Side-chain replacements in a minibinder against a DUF3168 domain

The site on this DUF3168 domain-containing protein from Sphingomonadales poses a problem of mixed chemistry. Its helices and loops present small residues and nonpolar patches beside glutamine, aspartate and arginine, so a binder has to cover hydrocarbon surface while accommodating polar groups that would otherwise face water.

Target sequence: MLADAIFQRLSGYAGLSALVGSRIYPSRAADGAGTPYVVHSEAAPIDQVPDLDGVGDLVEVRVQVDAWAETAITARQVGDQVRAALDDFTGTVGGVAIAHVTIAGGFDDYDADVSPILYRRTTDFTVTMNV

Starting 73-residue minibinder: SESEGYLEFYKTFKTSEKAKEFLDKNADKLTKLVEEKIEKNFTEEEYDKLSSKERLQIPAEVLFEIVKKEENQ

Computed backbone of the complex, before any changes:
């Protein structure tokens, strides 16, 4: 499952784990999670008709990774490690054959509705994988 | 890149488990010190002009400073 593969790649990247430890969460952070932390979300793949005669179908999945922190600088540092871990990555991880990962976009923002205010660096990736 | 700075860090410890324990114990300290180092040494514009490699190496540099301080007791 792609979410597990993303977790395995991120948690195995020393530059990221040095800043966030094991605080890497699918979909949403654990209740009471300390900062900084990372959340990753995987969209449904773009529909592709299976080719029964083909060797390995390719699908693209949009993956969003949010780096959350109590300062903008720390959110940027964590987000930069996320980008380094995933951008241009190729490999089999978590049972998923990832052909290529590219950055599709990103932004910096904050959530003023929580205390303390949390800052976010979001990166959107396009993940190409064999199915 | 990750391997250059962090590989030497892992060599300081007898096992990868000890290195991970050190990282987990010091993650909050590392993030605070990295933040302070950036604020002391760069304006926001100067920081944005750093190469990706330079930005990614800041935490590794700070981590080595922490390790050296603990070796000296």
């Amino acid at each position: 499952m792609l979410a597990d593969a993303i977790f395995q790649r991120l948690s195995g990247y020393a530059g990221l784990s040095a800043l966030v430890g094991s605080r890497i969460y699918p979909s949403r952070a654990a209740d009471g999670a300390g900062t900084p932390y990372v959340v990753h979300s995987e969209a449904a793949p773009i529909d592709q008709v299976p080719d029964l005669d083909g060797v390995g179908d390719l699908v693209e999945v949009r993956v969003q990774v949010d780096a959350w922190a109590e300062t903008a600088i720390t959110a940027r540092q964590v987000g930069d490690q996320v980008r380094a871990a995933l951008d241009d990555f190729t490999g089999t991880v978590g049972g998923v054959a990832i052909a290529h990962v590219t950055i599709a976009g990103g932004f910096d923002d904050y959530d003023a509705d929580v205390s303390p205010i949390l800052y976010r660096r979001t990166t959107d990736f396009t993940v190409t994988m064999n199915v | 890149s990750e391997s250059e700075g962090y590989l030497e860090f892992y060599k300081t410890f007898k096992t990868s488990e000890k290195a991970k324990e050190f990282l987990d114990k010091n993650a909050d300290k590392l993030t605070k010190l990295v933040e302070e180092k950036i604020e002391k040494n760069f304006t926001e514009e100067e920081y944005d002009k750093l190469s990706s490699k330079e930005r990614l190496q800041i935490p590794a540099e700070v981590l080595f400073e922490i390790v050296k301080k603990e070796e000296n007791q």

All structures and binding effects described here came from calculation rather than experiment. Each candidate was made from the current lead, initially the starting design, and compared with it. Replacements were always in the binder.

Methionine in place of Leu30, in the binder's second helix, came out ahead in the prediction. Both side chains rested on target Ala18 and Leu19, and the more flexible methionine may have fitted this patch better. Nearby, binder Leu23 reached target Ser17, and binder Asp24 gained hydrogen bonds to target Ser22. This candidate became the current lead.

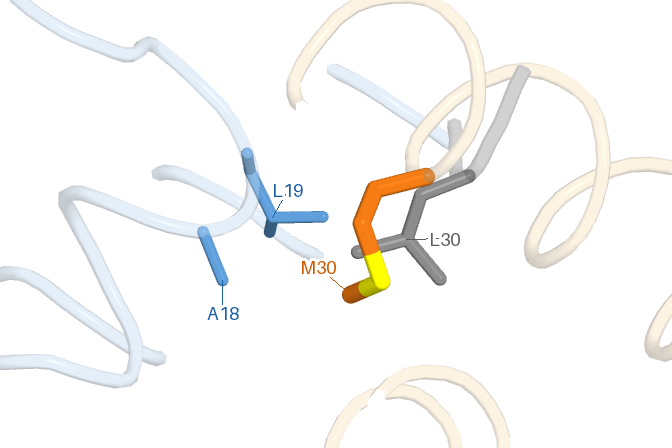
Methionine (orange) in place of Leu30 (gray), with target Ala18 and Leu19 (blue). Throughout, dashed lines are the polar contacts of just the one model drawn; the text counts only contacts that most of the models share.

Glutamate in place of Asp24, in the same helix, left predicted binding about level and was not kept. Aspartate had hydrogen-bonded to the backbone and side chain of target Ser22, whereas the longer glutamate lay against target Gly21. Those bonds appeared dispensable.

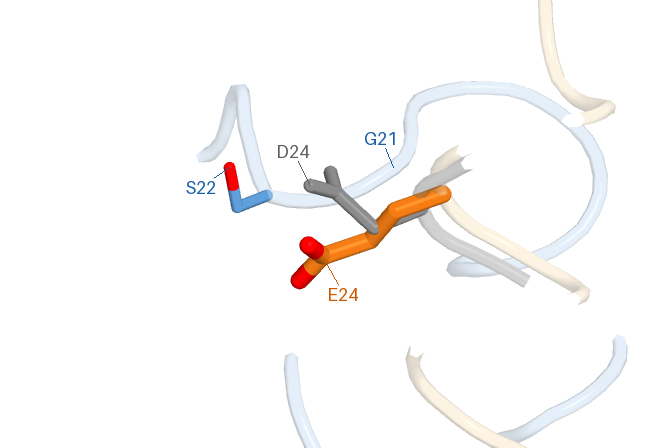
Glutamate in place of Asp24, with target Gly21 and Ser22.

Asparagine in place of Ile38, also in the second helix, was disfavored by the calculation. Isoleucine had packed against target Ile73 and Gln77. Asparagine still touched Ile73 and hydrogen-bonded to Gln77, but binder Val34 lost Gln77 and binder Glu35 lost its bond to target Thr71. New polar contacts apparently did not make up for the lost nonpolar fit.

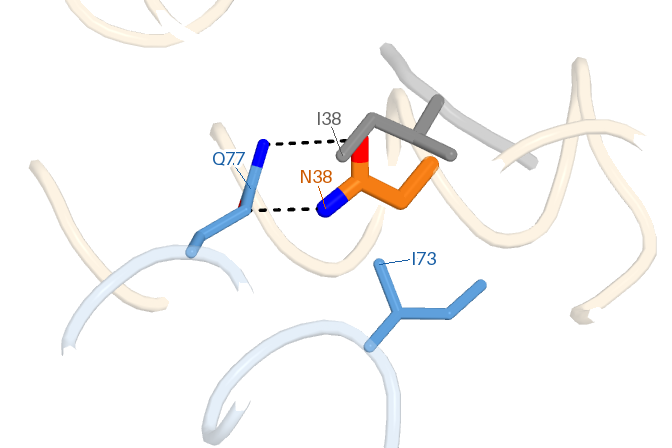
Asparagine in place of Ile38, with target Ile73 and Gln77.

Arginine in place of Glu2, in the binder's N-terminal loop, made little difference in silico. Glutamate had touched target Tyr13, while arginine found no stable partner, suggesting that this contact contributed little. The current lead was unchanged.

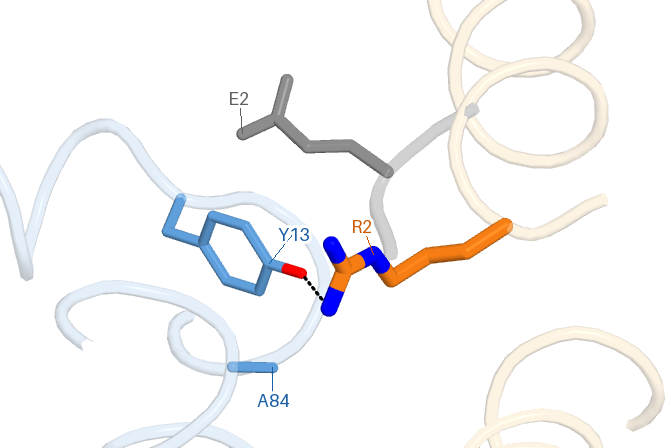
Arginine in place of Glu2, with target Tyr13 and Ala84 and the old binder overlaid on the new pose.

Tyrosine in place of Leu23, in the second helix, underperformed in silico. It met the same target residues as leucine, Ala14, Ser17 and Ala18, but binder Tyr6 lost contact with target Ala14 and Gly15. The larger ring may have disturbed the neighboring packing.

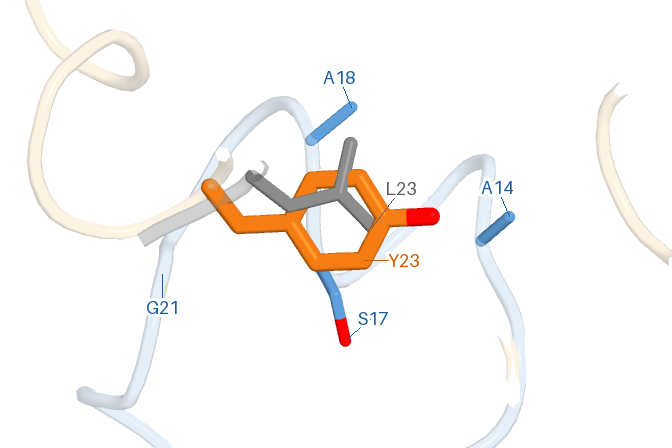
Tyrosine in place of Leu23, with target Ala14, Ser17, Ala18 and Gly21.

Glutamine in place of Arg55, in the fourth helix, was predicted to diminish binding. Arginine had formed a salt bridge with target Asp80 and a backbone hydrogen bond with target Gln77. The shorter, neutral glutamine scarcely reached either, consistent with a need for length and positive charge.

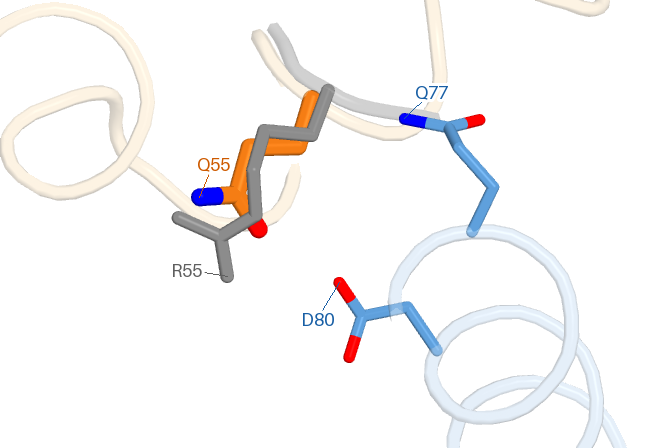
Glutamine in place of Arg55, with target Gln77 and Asp80.

Tyrosine in place of Ile38 came out far behind in the prediction. It gave up isoleucine's packing on target Ile73 and only grazed target Gln77. As with asparagine, binder Thr31, Val34 and Glu35 lost contacts, so the seating of the second helix seemed to depend on a compact nonpolar residue here.

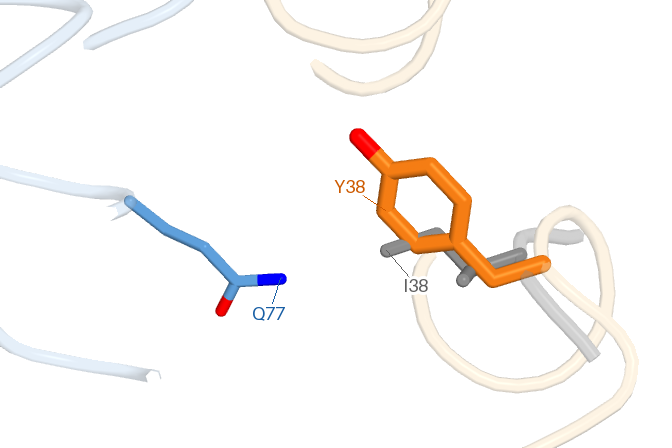
Tyrosine in place of Ile38, with target Gln77 and the old binder overlaid on the new pose.

Serine in place of Leu56, in the fourth helix, was strongly disfavored by the calculation. Leucine had spanned target Asp80, Gln81 and Ala84, while serine only brushed Gln81. Even polar residues offer hydrocarbon surface, and serine was probably too small and polar to cover it.

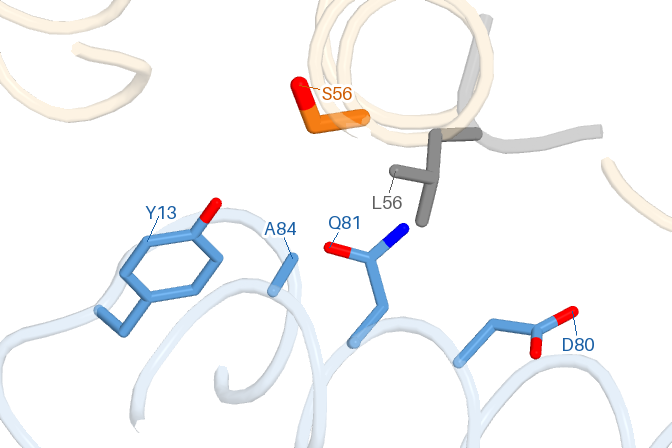
Serine in place of Leu56, with target Tyr13, Asp80, Gln81 and Ala84.

Phenylalanine in place of Leu56 underperformed by a wide margin in silico. The ring retained target Asp80 and Ala84 but lost Gln81, and binder Tyr47 lost target Ile73. Together with serine, this suggested that leucine's shape mattered as well as its hydrophobicity.

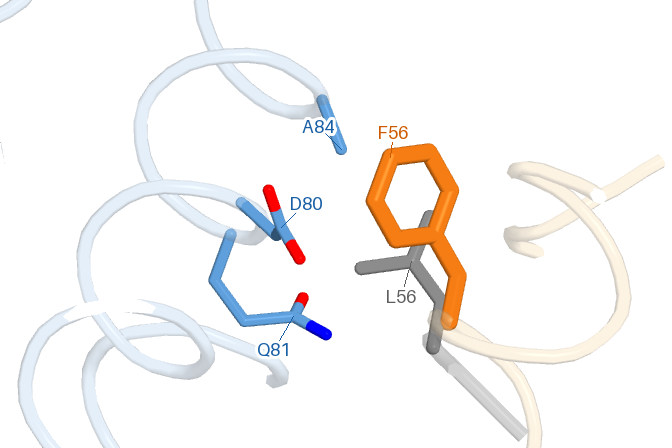
Phenylalanine in place of Leu56, with target Asp80, Gln81 and Ala84.

Leucine in place of Ser52, in the fourth helix, was predicted to boost binding. Serine had made no lasting target contact, whereas leucine lay against target Asp80 and Arg83. It probably extended the buried surface by covering the carbon portions of these charged residues. It joined Met30 in the current lead.

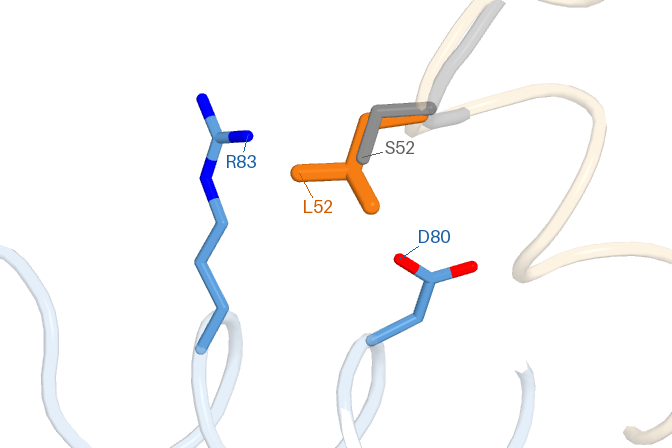
Leucine in place of Ser52, with target Asp80 and Arg83.

Leucine in place of Phe64, further along that helix, was neutral in the prediction and was not retained. Neither side chain engaged the target, and a new hydrogen bond from binder Lys20 to the backbone of target Ser11 brought no evident benefit.

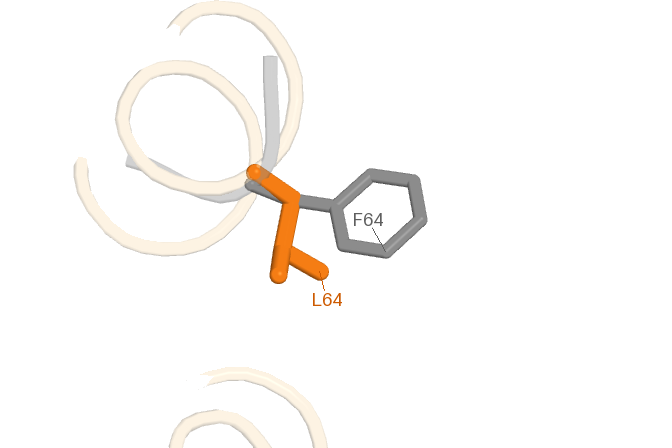
Leucine in place of Phe64, with no target residue close enough to be drawn.

With leucine in place of Ala27, in the second helix, predicted binding hardly moved, and the current lead stood. Alanine had only skimmed the target, while leucine packed against its Leu19, Val20 and Gly21. However, binder Asp24 lost its bonds to target Ser22 and binder Leu23 lost target Ala14, so gains and losses may have cancelled.

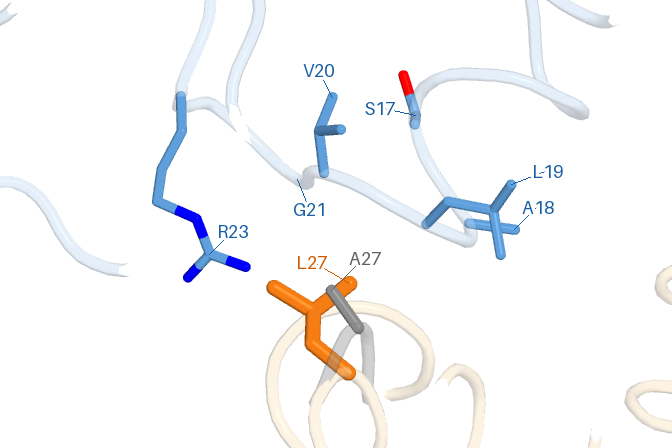
Leucine in place of Ala27, with target Ser17 through Gly21 and Arg23.

Phenylalanine in place of Thr31, one turn further on, performed about as well as the current lead in silico and was set aside. The ring kept threonine's contact with target Pro36 and traded target Leu19 for Thr74. The position apparently tolerated bulk without profiting from it.

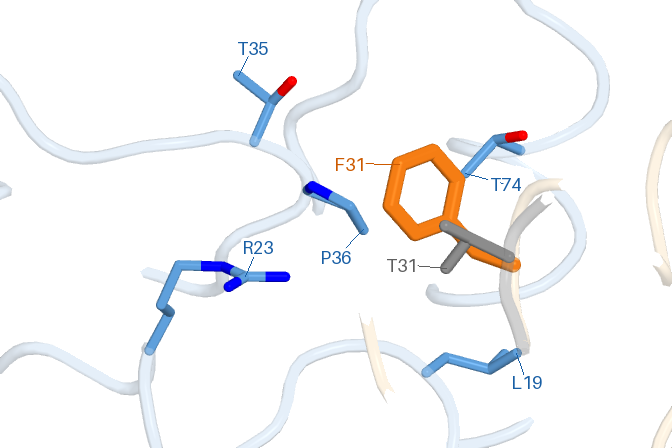
Phenylalanine in place of Thr31, with target Leu19, Arg23, Thr35, Pro36 and Thr74.

Asparagine in place of Glu35, in the second helix, combined with serine in place of Leu56, fell far behind in the prediction. Glutamate had hydrogen-bonded to target Thr71 and Thr74, and leucine had covered target Asp80, Gln81 and Ala84. The new complex could not be modelled reliably. Serine alone had already carried a large predicted penalty, so the effect of asparagine remained unknown.

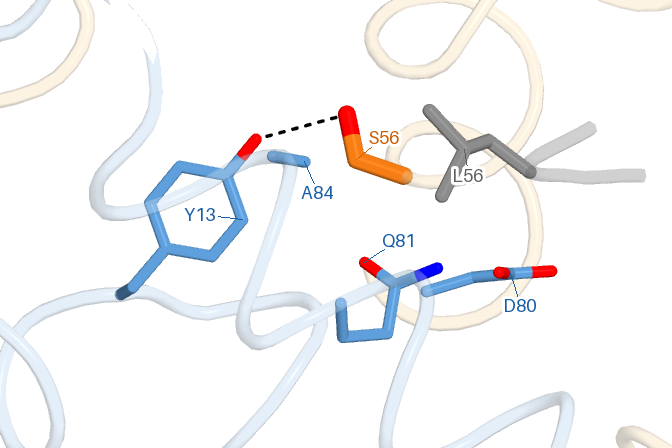
Serine in place of Leu56, with target Tyr13, Asp80, Gln81 and Ala84.

Glutamine in place of Tyr6, in the first helix, together with valine in place of Thr31, was favored by the calculation. Tyrosine had rested on target Ala14 and Gly15, while glutamine lay against Tyr13 and Ala14 and hydrogen-bonded to the Ala14 backbone. Valine kept threonine's contacts with target Leu19 and Pro36, offering this nonpolar pair a methyl instead of a hydroxyl. Either replacement, or both, could have been responsible, and both entered the current lead.

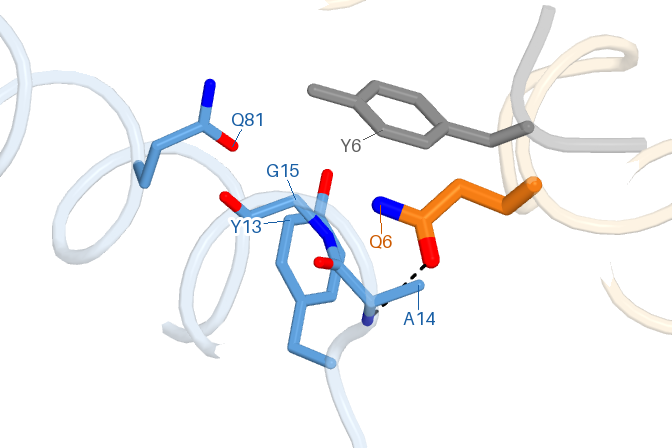
Glutamine in place of Tyr6, with target Tyr13, Ala14, Gly15 and Gln81.

Serine in place of Leu23 was predicted to diminish binding. It hydrogen-bonded to the backbones of target Ser17 and Ala18 but gave up leucine's packing on Ala14 and Ala18. Since tyrosine had also come out behind, this surface seemed to suit a medium-sized aliphatic residue.

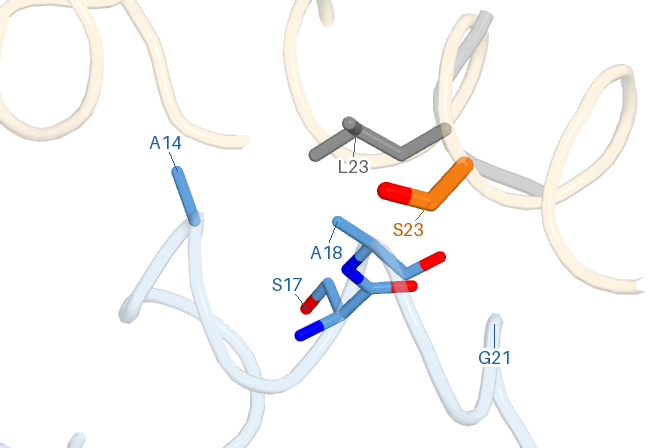
Serine in place of Leu23, with target Ala14, Ser17, Ala18 and Gly21.

Threonine in place of Gln6 drew roughly level in the prediction and was not adopted. It still touched target Tyr13 and Ala14 but lacked the backbone hydrogen bond, which therefore appeared inessential.

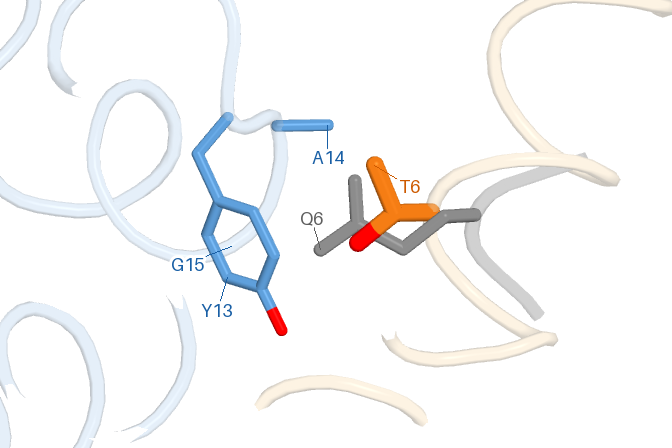
Threonine in place of Gln6, with target Tyr13, Ala14 and Gly15.

Proline in place of Ser3, in the N-terminal loop, paired with tyrosine in place of Gln6, produced no clear change in silico, and neither was kept. Position 3 had no persistent target contact either way, and tyrosine returned to target Ala14 and Gly15. This hinted that Val31 accounted for the earlier gain, although the added proline left the comparison inconclusive.

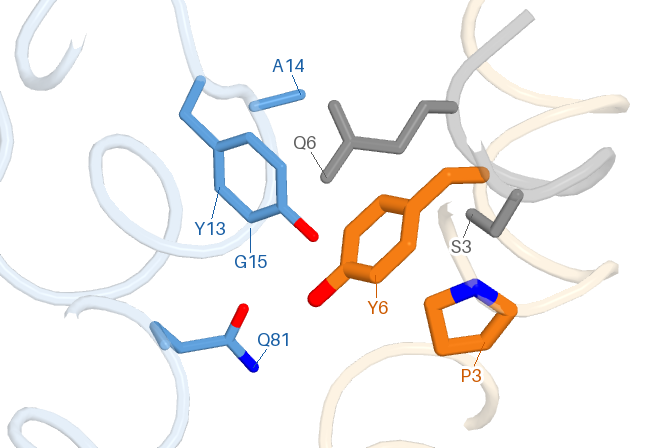
Tyrosine in place of Gln6, with target Tyr13, Ala14, Gly15 and Gln81.

The best design overall carried Gln6, Met30, Val31 and Leu52. It came out far ahead of the starting design in the prediction, and its interface was modelled with confidence.

Final sequence: SESEGQLEFYKTFKTSEKAKEFLDKNADKMVKLVEEKIEKNFTEEEYDKLSLKERLQIPAEVLFEIVKKEENQ

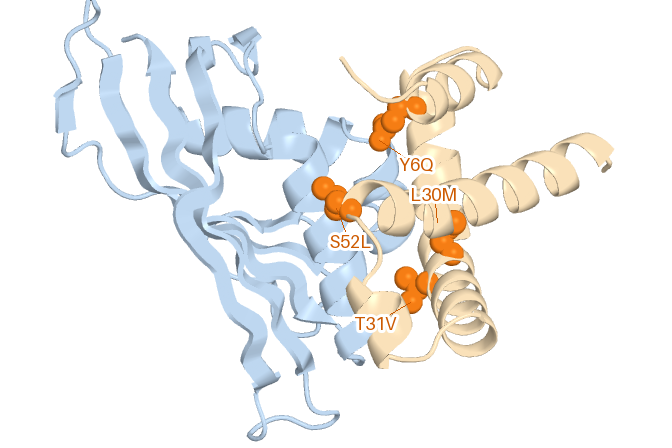
The final complex, with the target in pale blue, the binder in pale orange and side chains that differ from the start as orange spheres.

Overall, the predictions favored well-fitted aliphatic side chains on two parts of this target. Around target Ala14, Ala18, Leu19 and Pro36, they preferred binder Leu23 and Met30, with Val31 a plausible contributor. Along the target helix from Ile73 to Ala84, they preferred binder Ile38, Leu52 and Leu56, plus the long, positive Arg55 opposite target Asp80. Salt bridges from binder Asp28 and Asp48 to target Arg23 and Arg76 were present but untested, while binder positions 2, 6, 24, 27 and 64 appeared tolerant. The calculations argued against losing the arginine at binder position 55, and against placing aromatic rings or small polar residues at positions 23, 38 and 56, even where the polar residues added hydrogen bonds.